Mutating a nanobody against a DUF3168 domain-containing protein from Sphingomonadaceae

Target sequence: MIAQAPIVARLLAAGFNHAEGVLEFAGLSEAPRVSPALFVVPERESAGANTLGAGAVDQKITEIFNVVVVVRTERRPGAVNEALGEAIGAVETALAGWMHPDASSHCQIAGGRLLSTDGQRVAWAMSFSVSRHFRKVSQ

Starting nanobody, numbered sequentially along the chain: EVQLVESGGGLVQTGDSLRLSCAASGSIYSLLDRAWFRQAPGKQRELVARVNLFGTTKYADFAKVRFTISRDTAKQTVYLQMSSLRPEDTAVYYCAVISGDTYYWGQGTQVTVSS

Structure prediction before any mutation:
Amino acid sequence: MIAQAPIVARLLAAGFNHAEGVLEFAGLSEAPRVSPALFVVPERESAGANTLGAGAVDQKITEIFNVVVVVRTERRPGAVNEALGEAIGAVETALAGWMHPDASSHCQIAGGRLLSTDGQRVAWAMSFSVSRHFRKVSQ
Amino acid sequence: EVQLVESGGGLVQTGDSLRLSCAASGSIYSLLDRAWFRQAPGKQRELVARVNLFGTTKYADFAKVRFTISRDTAKQTVYLQMSSLRPEDTAVYYCAVISGDTYYWGQGTQVTVSS
């Protein structure tokens, strides 16, 4: 899979005060109070068909990762929607069209959805896809 | 696709403890709300306990004191610790992954509590 550190660095360079890579959400119950807080989480890889023969391999690997945006709720209704919308927009601007150093394609938006709320926090998942190639010549 | 593997059910006596486990496949499903439901013969399926990605829990009234839901997100596993079991806890216990209004169900594990 592609490295998480360049994704985190890109998000921090875009002005977010908190972004980190995690393999699992084991630490979210202790998430920092910074809002928005961003977590880069891998989701899956899928391989395209081999385009070569005779034991040689060239396969396109599509990787999906998520940026989980956690925003603290405010007492006033609507303020959460504004803060969440601003954070989502900033993540899109930072990552859509960006070329990860390990990728062979630009990063693309793959979807988004609400994960959870608990009266104090809202978590939203933003899905992105990138492609890389695996190549091995026969013999 | 979500695959849920439940374990830990069985036949126990009144007063015993039992721990149910449910592993989910895929990292995104470890981010979604996890729950345990139960269904006794002739009754509707009912919530036992639910936990979100922040660790916030909700319990049915009958479960608040005797049952504890927890999750190990690194293992993509949710647990139901049941203590002081009673014959009325006899049911098929289902784990679930909840995505908005969509529920993904396990096959269920039988818990039978004898008097």

All structures and binding effects here are computational predictions, with no experimental measurement behind them.

1. Is the interaction with the target likely to be reinforced by T to N at position 56, in CDR2? The starting nanobody has no reliable placement on the target, so T56 has no contacts to describe. Prediction: yes, likely reinforced. The mutant settles into a pose, with N56 just grazing target D118. So light a contact does not explain the gain. This mutant becomes the parent sequence, the basis for further mutation.

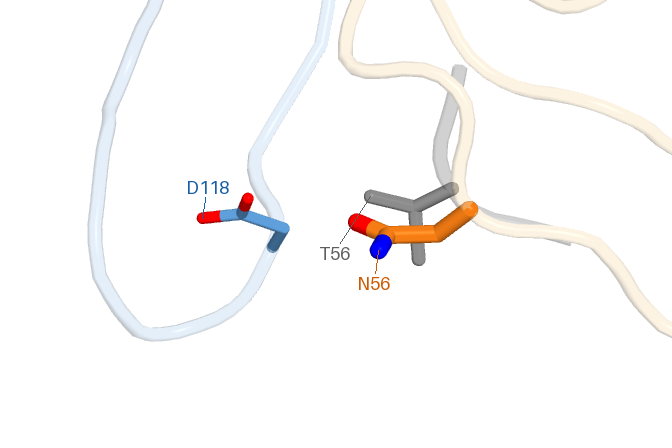
T to N at position 56 near target D118, with the old side chain gray, the new one orange and target residues blue. These views use one predicted model apiece and draw its polar contacts as dashes; some don't hold up in repeat predictions, and the text doesn't count them.

2. Is F to K at position 54 a favourable change for binding? This CDR2 phenylalanine rests against target V70, S116, T117, D118, R121 and A123. Prediction: no, highly unfavourable. The mutant cannot be docked with confidence. Lysine probably fails because it puts a flexible, charged chain where a flat ring covered a partly nonpolar patch. The parent keeps F54.

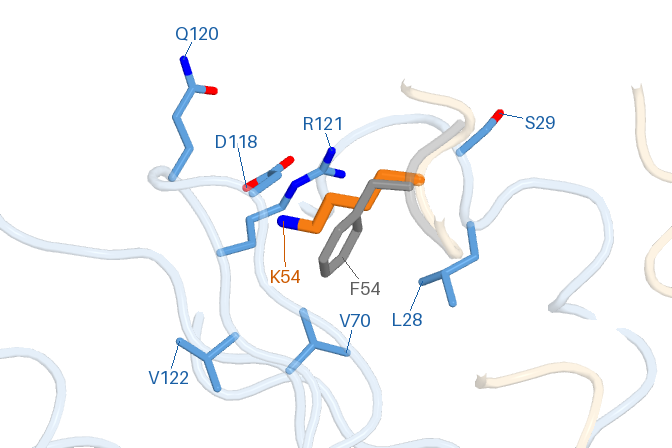
F to K at position 54, overlaid on the parent's pose near target V70, D118 and R121.

3. Does F to L at position 54 weaken binding? The ring being replaced is the same one, lying between target V70 and the stretch from S116 to A123. Prediction: yes, greatly. No dependable pose emerges. Leucine is also hydrophobic, which suggests that this patch needs the breadth or flatness of a ring as well. F54 stays.

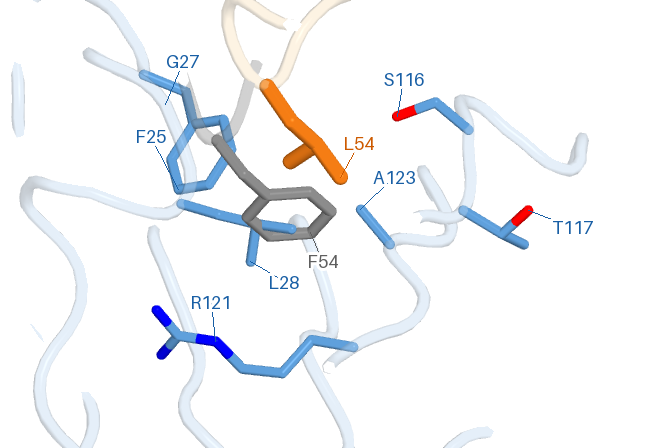
F to L at position 54, with target S116, T117, R121 and A123.

4. Does F to G at position 54 cost us anything in binding? This removes the side chain that meets target V70, A123 and their neighbours. Prediction: yes, a great deal is lost. The nanobody's position becomes uncertain, presumably because glycine leaves the patch uncovered and may loosen the loop. The parent is unchanged.

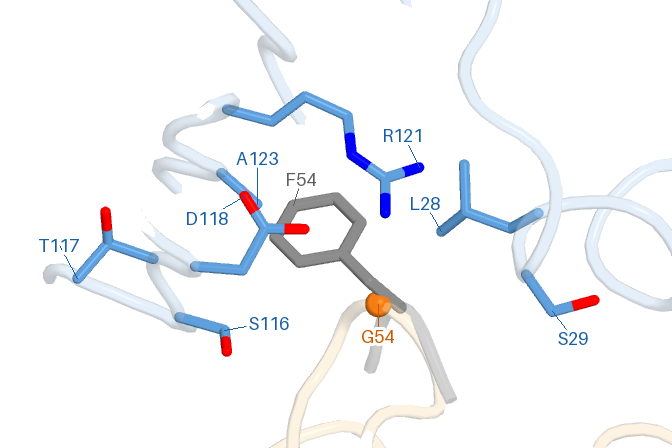
F to G at position 54, overlaid on the parent's pose near target S116, T117, R121 and A123.

5. Is D to A at position 33, in CDR1, likely to reinforce the interaction? D33 forms a hydrogen bond with target S116. Prediction: no, likely undermined severely. The mutant has no convincing placement. Alanine's methyl group cannot make that bond, and the aspartate may also help shape the binder's loops. D33 is retained.

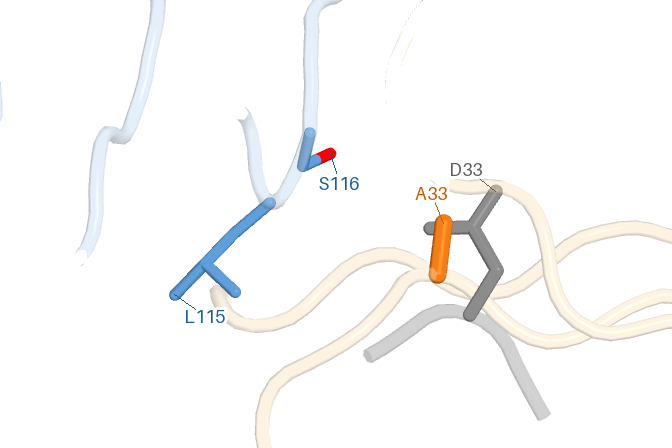
D to A at position 33, with target L115 and S116.

6. Would I to W at position 28, in CDR1, be favourable for binding? I28 lies against target E43, N66 and L115. Prediction: yes, highly favourable. W28 keeps those partners and also reaches V41, V68 and A125. The broad indole ring probably covers this face of the target's strands more fully than isoleucine can. Nearby, binder S27 trades a hydrogen bond to the backbone of target P42 for packing against V22, and binder L32 eases away from target L115. This mutant becomes the parent sequence.

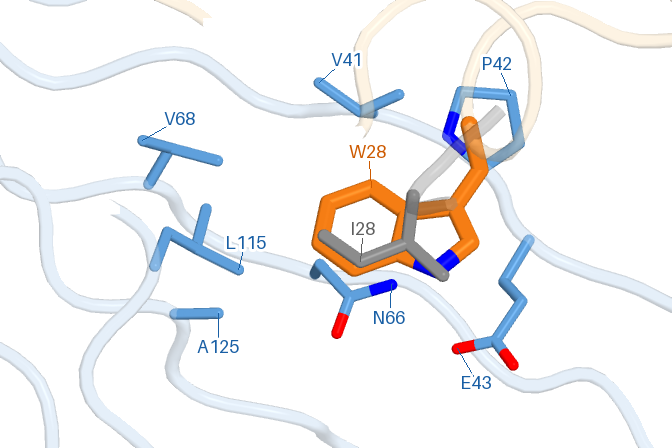
I to W at position 28, with target V41, E43, N66, V68, L115 and A125.

7. Does W to T at position 28 weaken binding? W28 spans target V41, E43, N66, V68, L115 and A125. Prediction: yes, greatly. A well-defined pose is no longer found. Threonine is probably too short and polar to cover this largely hydrophobic surface. The parent keeps W28.

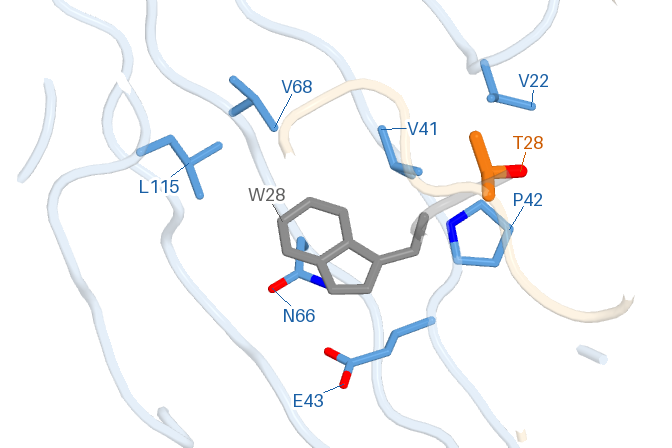
W to T at position 28, overlaid on the parent's pose near target V41, E43, N66 and L115.

8. Is there a binding cost to L to G at position 31? This CDR1 leucine nestles against target F25, in a helix, and V41, in a strand. Prediction: yes, a large one. The mutant cannot be placed reliably. Glycine probably leaves a gap between these nonpolar residues and makes CDR1 more flexible. L31 stays.

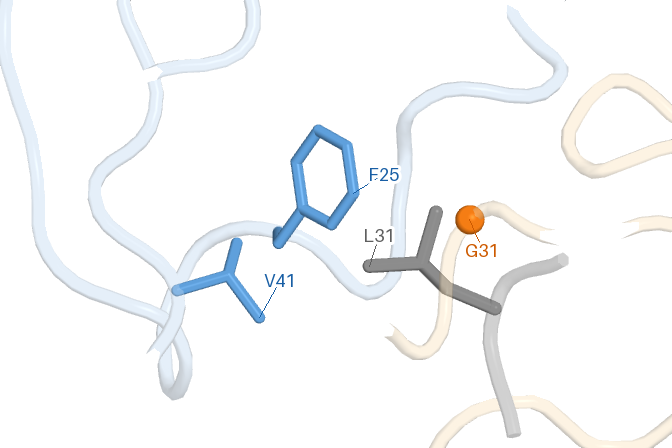
L to G at position 31, overlaid on the parent's pose near target F25 and V41.

9. Is the interaction likely to be reinforced by D to N at position 33? In the current parent, D33 only brushes target S116. Prediction: no, likely undermined. N33 makes faint contact with target L115 and S116, which does little to explain the decline. Since alanine also fares badly, the carboxylate may matter through its charge or its effect on loop shape. D33 is kept.

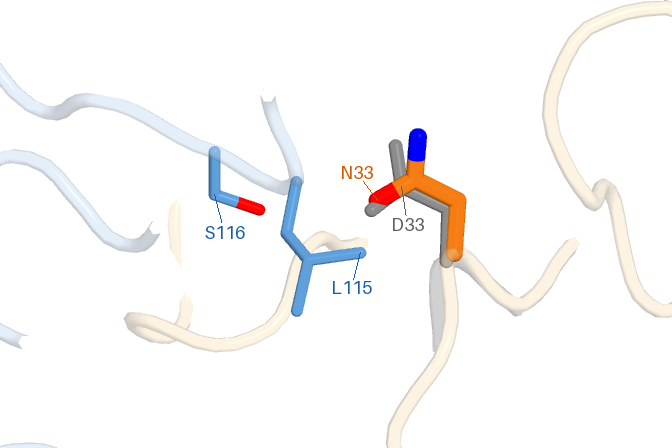
D to N at position 33, with target L115 and S116.

10. Are W to M at position 28 and S to Y at position 99 favourable together? W28 covers the strand surface around target V41 and N66, while S99, in CDR3, hydrogen bonds to target R113. Prediction: no, highly unfavourable. The double mutant has no trustworthy pose. Methionine lacks the indole's breadth, and tyrosine may be awkward beside R113, but their effects cannot be separated. Neither is carried forward.

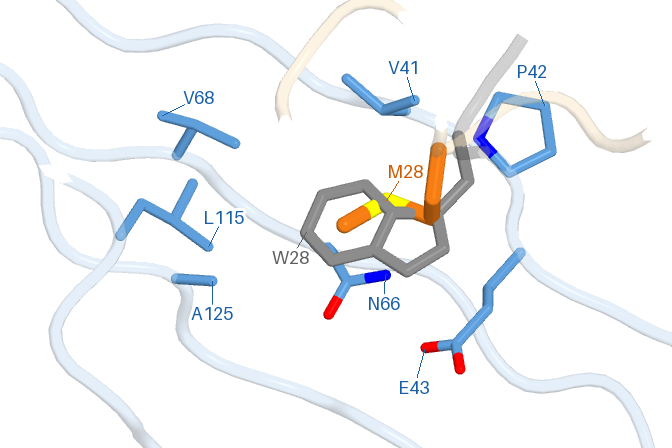
W to M at position 28, with target V41, E43, N66, V68 and L115.

11. Do L to D at position 31 and F to Y at position 54 weaken binding? L31 touches target F25 and V41, and F54 touches target L28, V70, S116, T117, D118, R121 and A123. Prediction: yes, greatly. The complex is left without a clear arrangement. Aspartate brings charge to a nonpolar site, and tyrosine adds a hydroxyl that may not fit. Either or both could be responsible. The parent is unchanged.

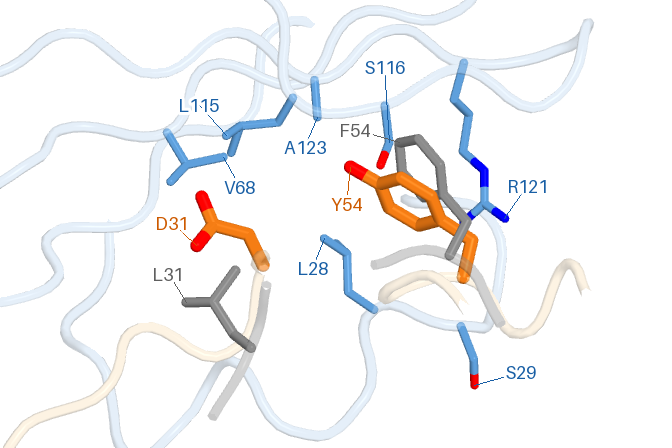
F to Y at position 54 and L to D at position 31, overlaid on the parent's pose near target L115, S116, R121 and A123.

12. Do L to F at position 32 and Y to D at position 103 cost us any binding? L32, in CDR1, only skims target R113 and L115, and Y103, in CDR3, has no lasting contact with the target. Prediction: no, they gain binding. F32 packs against R113 and L115, while D103 also has no stable partner. Binder L53 and S99 gain backbone hydrogen bonds to target S116 and R113, respectively. Binder F54 picks up target V122 but loses D118, and W28 loses target V68 and L115. An aromatic ring plausibly suits the arginine and leucine side chains, although neither mutation is tested alone. Both enter the parent sequence.

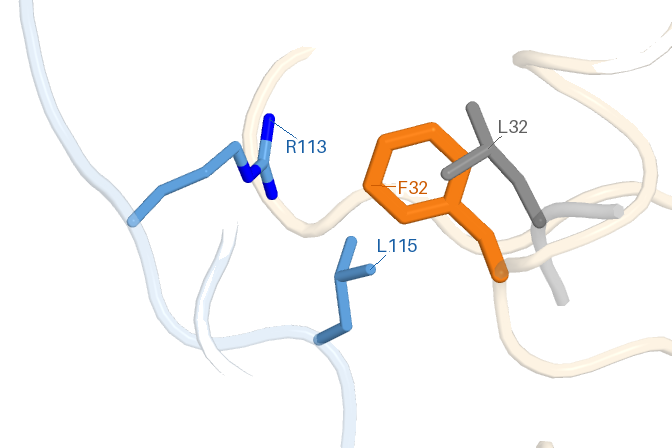
L to F at position 32, with target R113 and L115.

13. Are W to I at position 28 and N to T at position 52 likely to reinforce the interaction? W28 now sits on target V41, E43, N66 and A125, and N52, in CDR2, rests against target S116. Prediction: no, likely undermined severely. No reliable docking results. Returning to isoleucine probably gives up the indole's coverage. Yet earlier parents held a pose with I28, so the branched threonine may contribute too. W28 and N52 both stay.

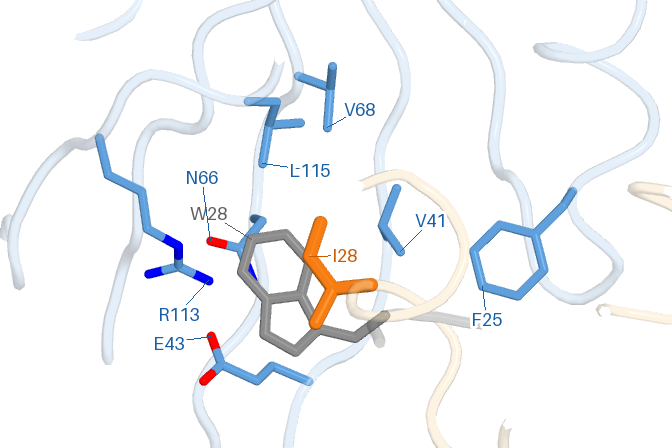
W to I at position 28, with target V41, E43, N66 and L115.

14. Is G to L at position 55, in CDR2, a favourable change for binding? G55 makes no consistent contact with the target. Prediction: neutral, neither favourable nor harmful. L55 reaches S29 in a target loop, and binder F54 regains target D118. A leucine against a small polar residue probably buries too little nonpolar surface to matter. The parent keeps G55.

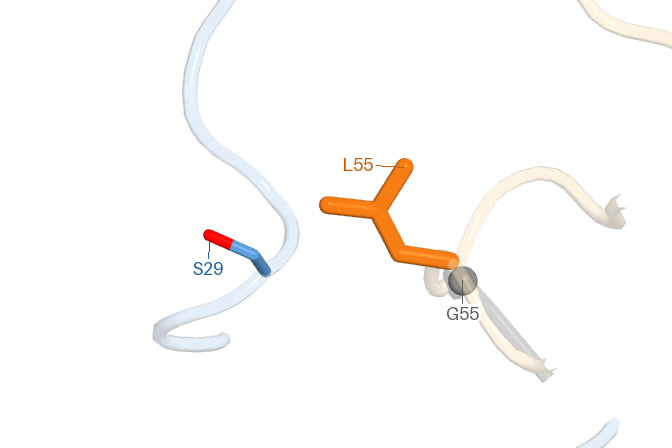
G to L at position 55, with target S29.

15. Do G to L at position 55 and S to E at position 99 weaken binding? G55 has no regular partner, and S99 has a backbone hydrogen bond to target R113. Prediction: no, binding looks about the same. L55 again meets target S29. E99 keeps the backbone bond, packs against R113 and forms a salt bridge with it, but binder D101 loses its own salt bridge to that arginine. One acidic partner seems simply to replace another. Neither mutation is adopted.

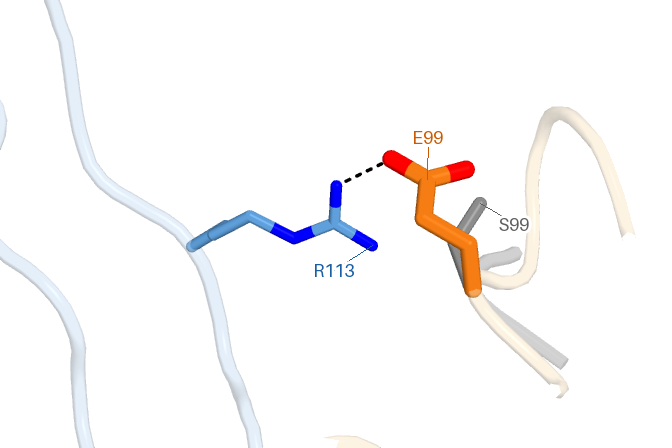
S to E at position 99, with target R113.

The best design overall is mutant 12, which carries I to W at position 28, L to F at position 32, T to N at position 56 and Y to D at position 103. It is predicted to bind far better than the starting nanobody, with moderate confidence in the modelled interface.

Final sequence: EVQLVESGGGLVQTGDSLRLSCAASGSWYSLFDRAWFRQAPGKQRELVARVNLFGNTKYADFAKVRFTISRDTAKQTVYLQMSSLRPEDTAVYYCAVISGDTDYWGQGTQVTVSS

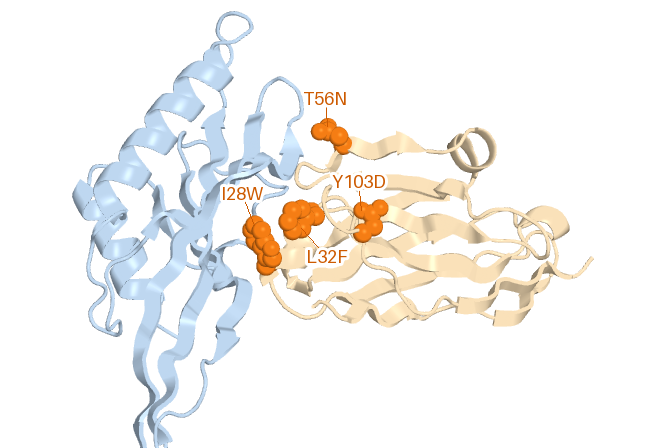
The whole final complex, with the target pale blue, the binder pale orange and side chains that differ from the start as orange spheres.

Against this target, the predictions favour large hydrophobic side chains laid across its strands. Tryptophan is preferred at binder position 28, over target V41, E43, N66 and A125, and phenylalanine at position 54, over target V70, R121, A123 and their neighbours. Leucine suits position 31, against target F25 and V41. Phenylalanine at position 32 fits against target R113 and L115, though its support comes from a double mutant.

Among polar residues, the predictions favour aspartate at binder position 33 and asparagine at position 56, for reasons the contacts leave unclear. Backbone hydrogen bonds from binder L53 to target S116 and from binder S99 to target R113 complete the modelled interface, along with a salt bridge from binder D101 to R113. The changes to avoid are shrinking the side chains at positions 28, 31 or 54, putting lysine at 54 and removing the acid at 33. Leucine at position 55, alone or with another acid beside target R113, brings no predicted gain.